The starting design is a 71-residue minibinder that lays two helices against a DoxX family membrane protein from Actinomadura.

Target sequence: MRFLARAHQMPARLVVGAFILNSGLSKLKGDQGTADYIHGTAKTAYPFLASQDPQKFTRTLGTAEVALGGALMAPFVPTVLAGAGLTAFAGGLTGLYLRLPGMREKGSIRPSQDGVPLAKDTWLMGLGATLVLEEVARSREGGRGRRGHRRCR

Starting binder sequence: PVVVKMQMEQVAETLETAVEVLEAELEALEKFVKKNGSKKEQREAKREVREIKRVTRRTLQIFELILQWLW

Backbone model:
């Protein structure tokens, strides 16, 4: 029986969690201009957000980021849950990257110069997926680190 | 470059604070299991707490060392 996340998972969870937590705190402390920017960017990619108040949307997003960052950093949060949350968060950001104009080269998934920072969110999705898959492989008893989707090229 | 450096410093402060809170919670978990758990659970909790504390401190130390090189 394990009470806590595995120690080798913690460096990634701590660093990524700290970055996400600080991003969320910045959104909660932001002024109206910051909220307008964040909401405007989000509604361009996800038009159903256009009816939401910019400050309310931004504060909701910031709160979710603080919660996710805290969950990642807390070792008593199961890694599968923290990883799933990170993957979902990164998926939304990847969707933002794919839908915003000017973020990709014409007709391609390759990032433009303006899109490089947002395209890096796919690294978070990879990390979240790795955390989830590791825990799923371990729970199957035969997942001693090299089975399942382990890369054996 | 100044904005990235300030963001990294903010992350370091967040990490330092979180490490302090985490170490306190880990000690509380170990104390709770020592009082209420089986001998097997006590040994497992002690081992897990030790492992997490070590890795947590190492993570903070490495992050802060990198920041010192950037200054």
């Amino acid at each position: 029986m394990r009470f806590l996340a595995r120690a080798h998972q913690m460096p990634a969870r701590l660093v990524v969690g700290a970055f996400i937590l600080n991003s969320g705190l910045s959104k909660l402390k932001g002024d109206q201009g910051t909220a307008d920017y964040i909401h405007g960017t989000a509604k361009t990619a996800y038009p159903f957000l256009a009816s939401q108040d910019p400050q309310k949307f931004t504060r909701t997003l910031g709160t979710a980021e603080v919660a996710l960052g805290g969950a990642l950093m807390a070792p008593f949060v199961p890694t599968v849950l923290a990883g799933a949350g990170l993957t979902a968060f990164a998926g939304g950001l990847t969707g933002l990257y794919l839908r915003l104009p000017g973020m990709r080269e014409k007709g391609s998934i390759r990032p433009s110069q303006d899109g490089v920072p947002l395209a890096k969110d796919t690294w978070l999705m990879g990390l979240g997926a790795t955390l989830v898959l590791e825990e799923v492989a371990r729970s199957r008893e035969g997942g001693r680190g090299r089975r399942g989707h382990r890369r054996c090229r | 470059p100044v904005v990235v450096k300030m963001q990294m410093e903010q992350v370091a402060e967040t990490l330092e604070t979180a490490v302090e809170v985490l170490e306190a919670e880990l000690e509380a978990l170990e104390k709770f299991v020592k009082k209420n758990g089986s001998k097997k659970e006590q040994r497992e909790a002690k081992r897990e707490v030790r492992e997490i504390k070590r890795v947590t401190r190492r993570t903070l130390q490495i992050f802060e060392l990198i920041l010192q090189w950037l200054w």

The binder's first helix runs from target Ala18, Phe19 and Asn22, past Pro75, to Phe3 and Leu4 in the target's N-terminal loop. The second helix returns from that loop along target Ala7, Pro11 and Leu14. Most of these contacts are hydrophobic. All structures and binding effects described here are computed, and none has been measured. Each step makes substitutions in the best design so far, called the parent.

What does p.Leu65Arg do, placing a charge at a second-helix position that has no steady contact with the target?

Result: Predicted binding is unchanged, and the parent stays. Arg65 makes no lasting contact either, which probably explains why the site accepts such different side chains.

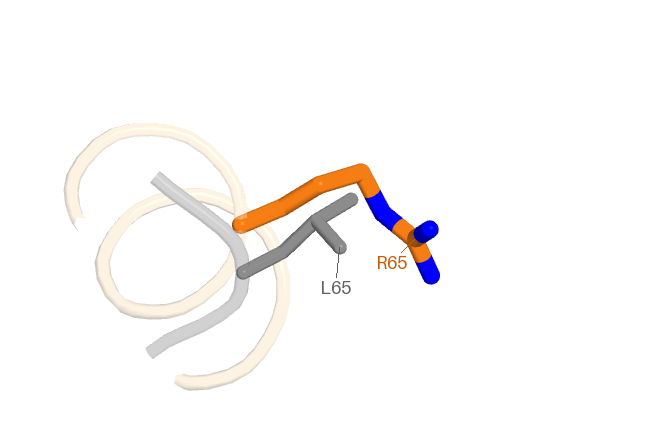
The site of p.Leu65Arg, with the old side chain gray and the new one orange; target residues, blue in close-ups, are too distant to appear here. Dashes in these pictures mark polar contacts in a single prediction; the description keeps to bonds found in a majority of the models.

Binder Val11 rests on target Ala18 and Phe19, and binder Thr56 on target Leu14. What happens when one shrinks and the other grows in p.Val11Ala + p.Thr56Leu?

Result: The pair is predicted to be tolerated, but is not kept. Ala11 retains only target Phe19, while Leu56 still meets target Leu14. Both effects may be small, or they may cancel.

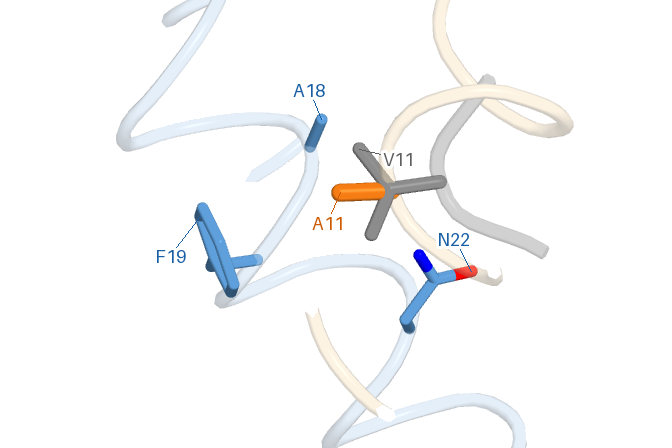
p.Val11Ala beside target Ala18, Phe19 and Asn22.

How does p.Glu25Ala + p.Ala45His fare, given that Glu25 grazes target Phe76 and Ala45 lies against target Phe3?

Result: It underperforms in silico, with no reliable bound arrangement. Histidine may be too large for the space beside target Phe3, though the two substitutions are not separated.

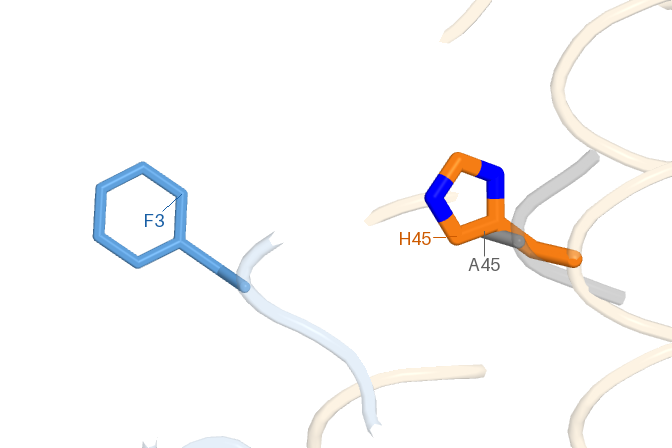
p.Ala45His next to target Phe3.

On the second helix, Glu44 contacts target Phe3, and Thr59 contacts target Pro11 and Leu14. What follows from p.Glu44Tyr + p.Thr59Ser?

Result: Predicted affinity falls, and the binder's placement becomes uncertain. Serine lacks a methyl group that may matter against these nonpolar residues, or the tyrosine ring may crowd the target's loop.

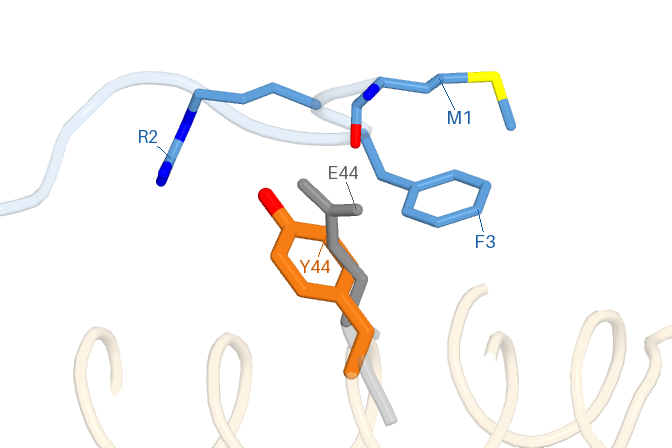
p.Glu44Tyr laid onto the parent's pose, with target Met1, Arg2 and Phe3.

Binder Glu51 forms a salt bridge with target Arg2, while binder Ile52 sits among target Leu4, Ala7 and Pro75. What do two aromatic rings do here, in p.Glu51Trp + p.Ile52Phe?

Result: They are predicted to be damaging, and no dependable pose emerges. Tryptophan cannot form the salt bridge, and phenylalanine plausibly overfills the space that isoleucine occupies.

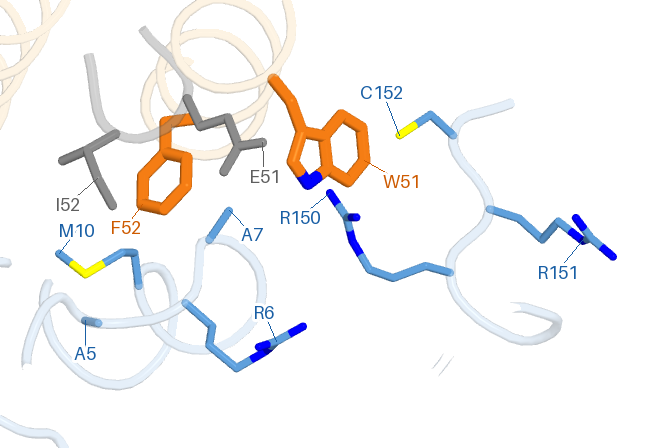
p.Glu51Trp + p.Ile52Phe among target residues including Ala5, Arg6, Ala7 and Met10.

What about p.Leu22Phe + p.Glu44Lys, where Leu22 leans on target Pro75 and Glu44 on target Phe3?

Result: Predicted binding is reduced, leaving no trustworthy contacts to inspect. The ring may fit poorly against the proline, or lysine may be unwelcome near the positive charge of target Arg2.

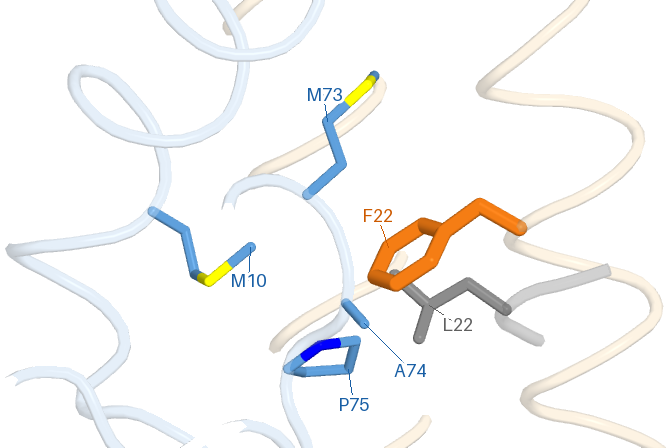
p.Leu22Phe with target Met10, Met73, Ala74 and Pro75.

Return to binder Glu25, at the fringe of target Phe76, and binder Glu51, paired with target Arg2. Which way does p.Glu25Met + p.Glu51Asp go?

Result: Predicted affinity holds level, so the parent remains. Met25 packs against target Phe76, and binder Thr14 picks up target Met73, but the shorter Asp51 loses the salt bridge and only brushes target Ala7. New packing may offset that loss, or the bridge may contribute little.

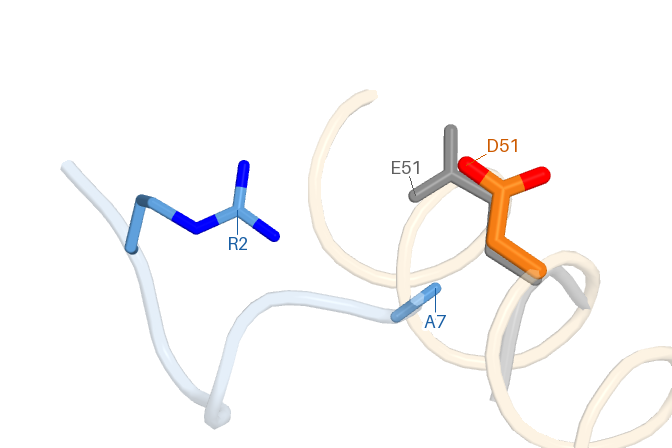
p.Glu51Asp with target Arg2 and Ala7.

Toward opposite ends of the first helix, Gln10 skims target Asn22 and Val33 meets target Phe3. What is the effect of p.Gln10His + p.Val33Trp?

Result: The pair is predicted to weaken binding, and the complex is not confidently modelled. Crowding of target Phe3 by tryptophan is one possible cause, though histidine could share the blame.

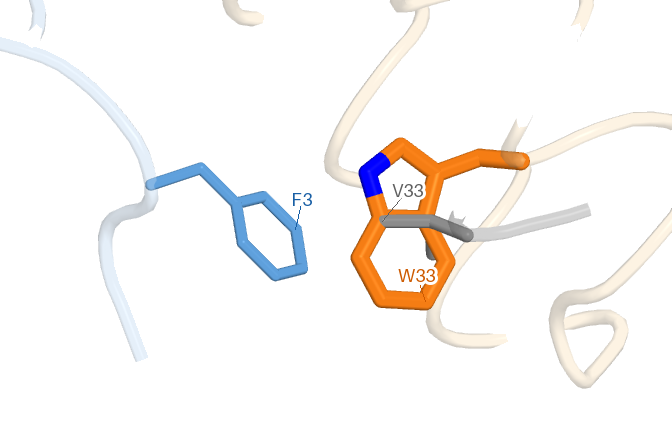
p.Val33Trp beside target Phe3.

Binder Leu15 touches target Leu14. Binder Glu48 lies along target Arg2 and Phe3 and hydrogen-bonds to the backbone of target Phe3 and Leu4. What comes of p.Leu15Ser + p.Glu48Asp?

Result: Predicted affinity falls, with no clear docking position. Aspartate keeps the charge but may be too short to reach the backbone, while serine gives up hydrophobic surface.

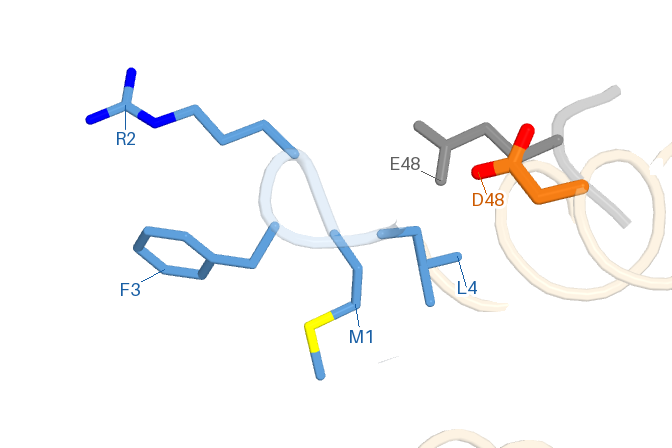
p.Glu48Asp with target Met1, Arg2, Phe3 and Leu4.

Val49, on the second helix, only just reaches target Leu4. How does the larger side chain of p.Val49Tyr do?

Result: It is predicted to be damaging, and the binder cannot be placed with confidence. Here a single substitution is responsible, probably because the site lacks room for a ring. Light contact need not mean empty space.

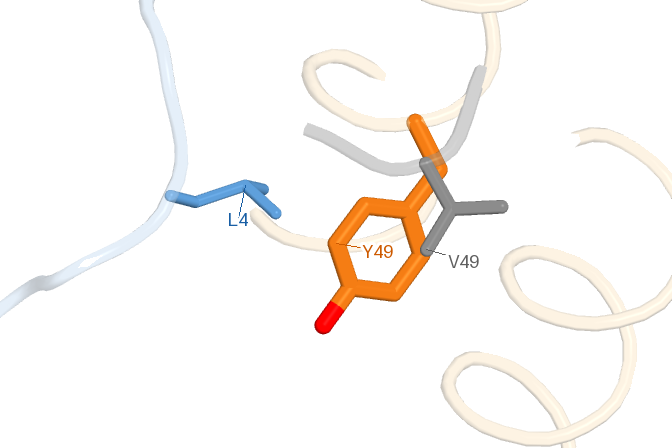
p.Val49Tyr near target Leu4.

Binder Ala18, on the first helix, makes similarly faint contact with target Met73. What does p.Ala18Val bring?

Result: Predicted binding is unchanged, and the substitution is dropped. Valine does settle against target Met73, so an added contact does not guarantee a predicted gain.

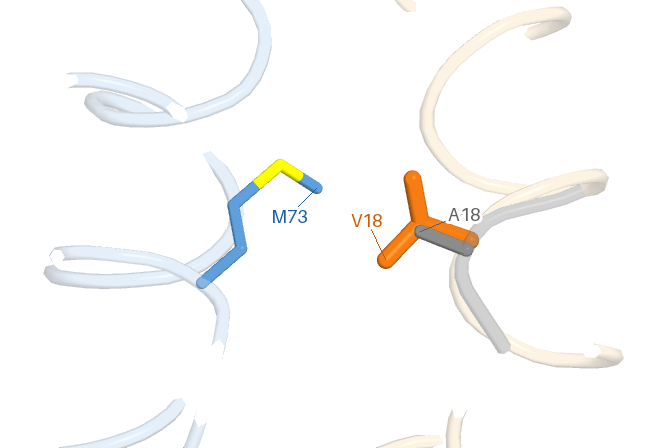
p.Ala18Val beside target Met73.

Binder Thr14 touches target Ala18 and Leu21 and hydrogen-bonds to target Asn22; binder Ile52 meets target Leu4, Ala7 and Pro75. What should we expect of p.Thr14Ile + p.Ile52Val?

Result: Predicted binding is improved, and this becomes the parent. Ile14 spans target Ala18, Leu21, Asn22 and Met73, while binder Gln10 takes over hydrogen bonding to Asn22. Val52 keeps target Leu4 and Pro75, and binder Leu29 gains target Phe3. Broader hydrophobic coverage by Ile14 is a reasonable explanation, but neither substitution is tested alone.

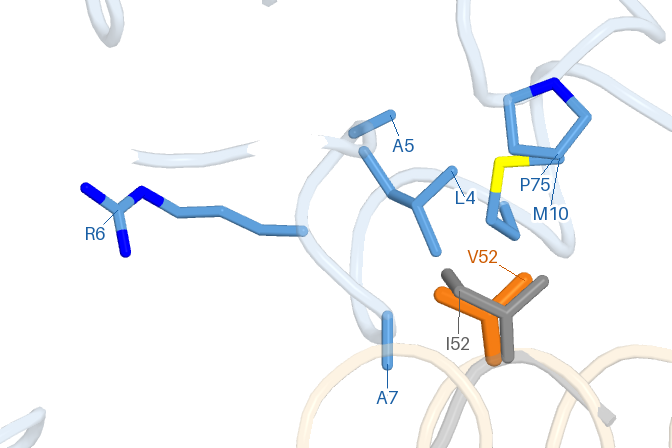
p.Ile52Val among target residues including Leu4, Ala7, Met10 and Pro75.

In this parent, Glu25 still grazes target Phe76, and Glu48 still bonds to the backbone of target Phe3 and Leu4. Where does p.Glu25Pro + p.Glu48Ile lead?

Result: Predicted affinity falls sharply, and no credible pose remains. Isoleucine's side chain cannot make those hydrogen bonds, and proline tends to disrupt a helix. Either could account for the loss.

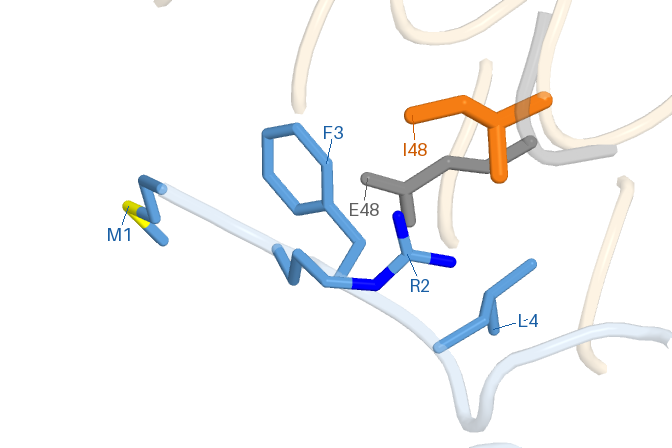
p.Glu48Ile superimposed on the parent's pose, with target Met1, Arg2, Phe3 and Leu4.

The binder's last residue, Trp71, lies outside the helices and has no stable target partner. What does p.Trp71Gln do?

Result: It outperforms the parent in silico and is carried forward. Gln71 also lacks a steady partner, and binder Met8 loses its contact with target Phe19. The contacts do not explain this gain.

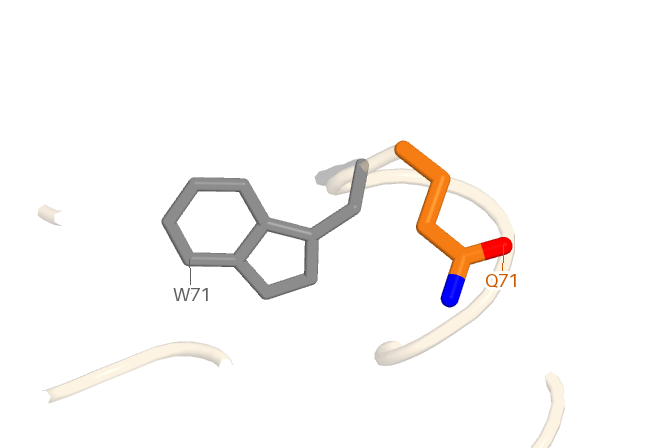
p.Trp71Gln, with no target residue near enough to draw.

Binder Glu44 now only skims target Met1 and Phe3, while binder Thr56 rests on target Leu14. How does p.Glu44Gln + p.Thr56Ser compare?

Result: The pair is predicted to be advantageous and joins the parent. Gln44 lies against target Phe3, while Ser56 lightly touches target Met10 and Leu14. Binder Met8, Ala18 and Val52 gain target Phe19, Met73 and Ala7, respectively, although binder Leu29 loses Phe3. The helices may seat better overall, but the credit cannot be divided.

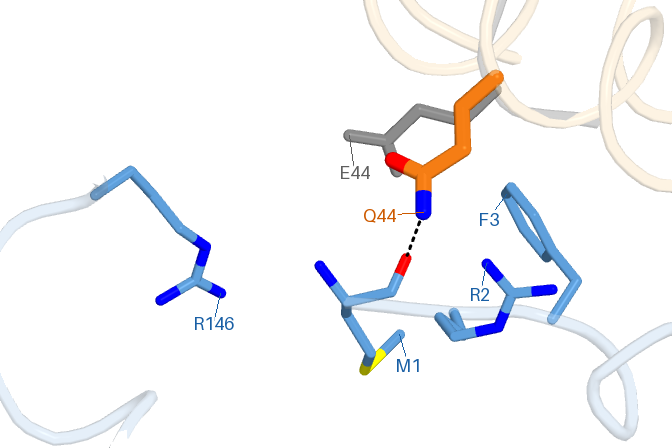
p.Glu44Gln with target Met1, Arg2, Phe3 and Arg146.

With binder Leu22 on target Pro75 and binder Glu25 at the edge of target Phe76, what happens in p.Leu22Gln + p.Glu25Gly?

Result: The step is predicted to be tolerated, without replacing the parent. Gln22 maintains contact with target Pro75, perhaps through its methylene groups, and Gly25 has no steady partner. Binder Leu29 regains target Phe3 as binder Val52 loses target Met10.

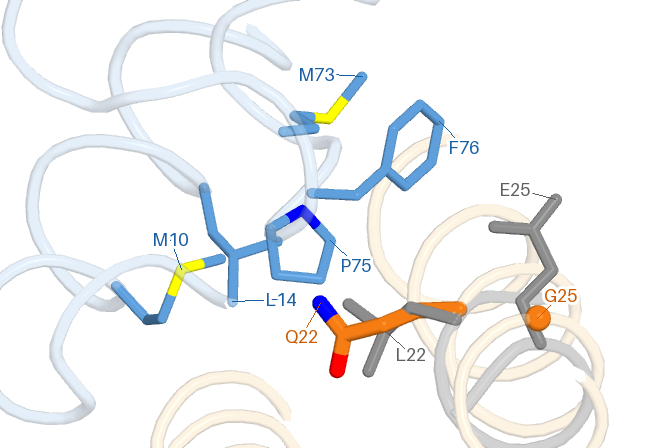
p.Leu22Gln + p.Glu25Gly with target Met10, Leu14, Met73, Pro75 and Phe76.

What if the same change beside target Pro75 accompanies one at binder Arg58, which has no lasting target contact, in p.Leu22Gln + p.Arg58Leu?

Result: Predicted binding is again unchanged, and the parent stands. Gln22 still meets target Pro75, the same neighbouring contacts shift, and Leu58 stays unengaged. Position 22 apparently does not require leucine.

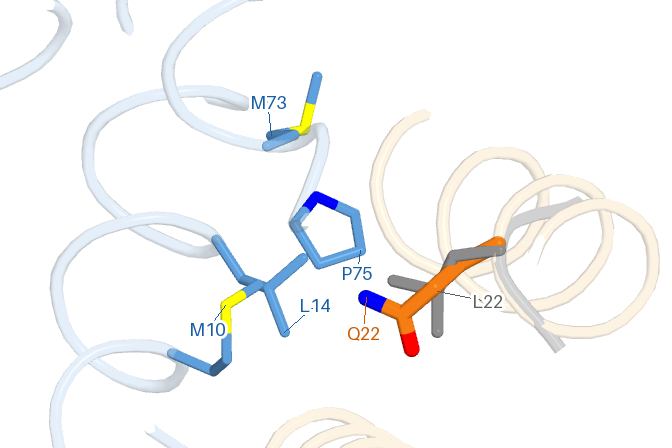
p.Leu22Gln with target Met10, Leu14, Met73 and Pro75.

Binder Gln44 sits against target Phe3. How does a small, branched hydrocarbon serve there, in p.Gln44Val?

Result: Predicted affinity is about the same, and glutamine is retained. Val44 also contacts target Phe3, though binder Glu48 stops packing against that residue. Glutamine's amide therefore seems dispensable.

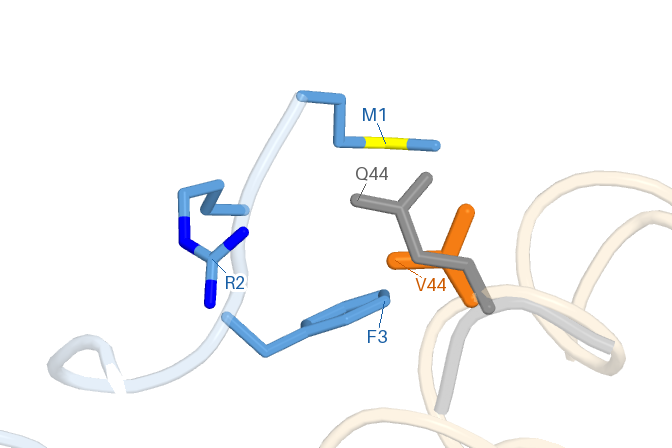
p.Gln44Val with target Met1, Arg2 and Phe3.

The best design overall carries p.Thr14Ile + p.Glu44Gln + p.Ile52Val + p.Thr56Ser + p.Trp71Gln. It far outperforms the starting design in silico, and its interface is confidently modelled.

Final binder sequence: PVVVKMQMEQVAEILETAVEVLEAELEALEKFVKKNGSKKEQRQAKREVREVKRVSRRTLQIFELILQWLQ

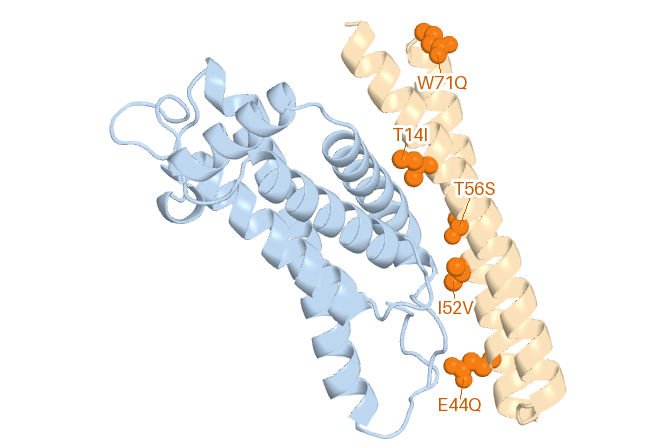
The final complex, with the target pale blue, the binder pale orange and side chains that differ from the start as orange spheres.

What, then, does this target want? The predictions favor a long, mostly nonpolar face. On the first helix, Met8, Val11, Ile14 and Leu15 cover the target helix from Leu14 to Asn22, while binder Ala18, Leu22 and Leu26 cover target Met73 and Pro75. On the second, compact Val52, Val55 and Thr59 follow the target from Leu4 to Leu14, and binder Phe63 meets target Phe19.

Around target Phe3, they favor small side chains at binder positions 33 and 45 and an uncharged glutamine or valine at 44. The hydrogen bonds to preserve run from binder Glu48 to the backbone of the target's N-terminal loop, and from binder Gln10 to target Asn22. Away from the interface, glutamine is preferred to tryptophan at position 71.

The predictions disfavor tyrosine at binder position 49. Less certainly, because these substitutions come in pairs, they argue against rings at 22, 33, 44, 45 and 52, serine at 15 or 59, proline within the first helix, and shortening Glu48 or making it nonpolar.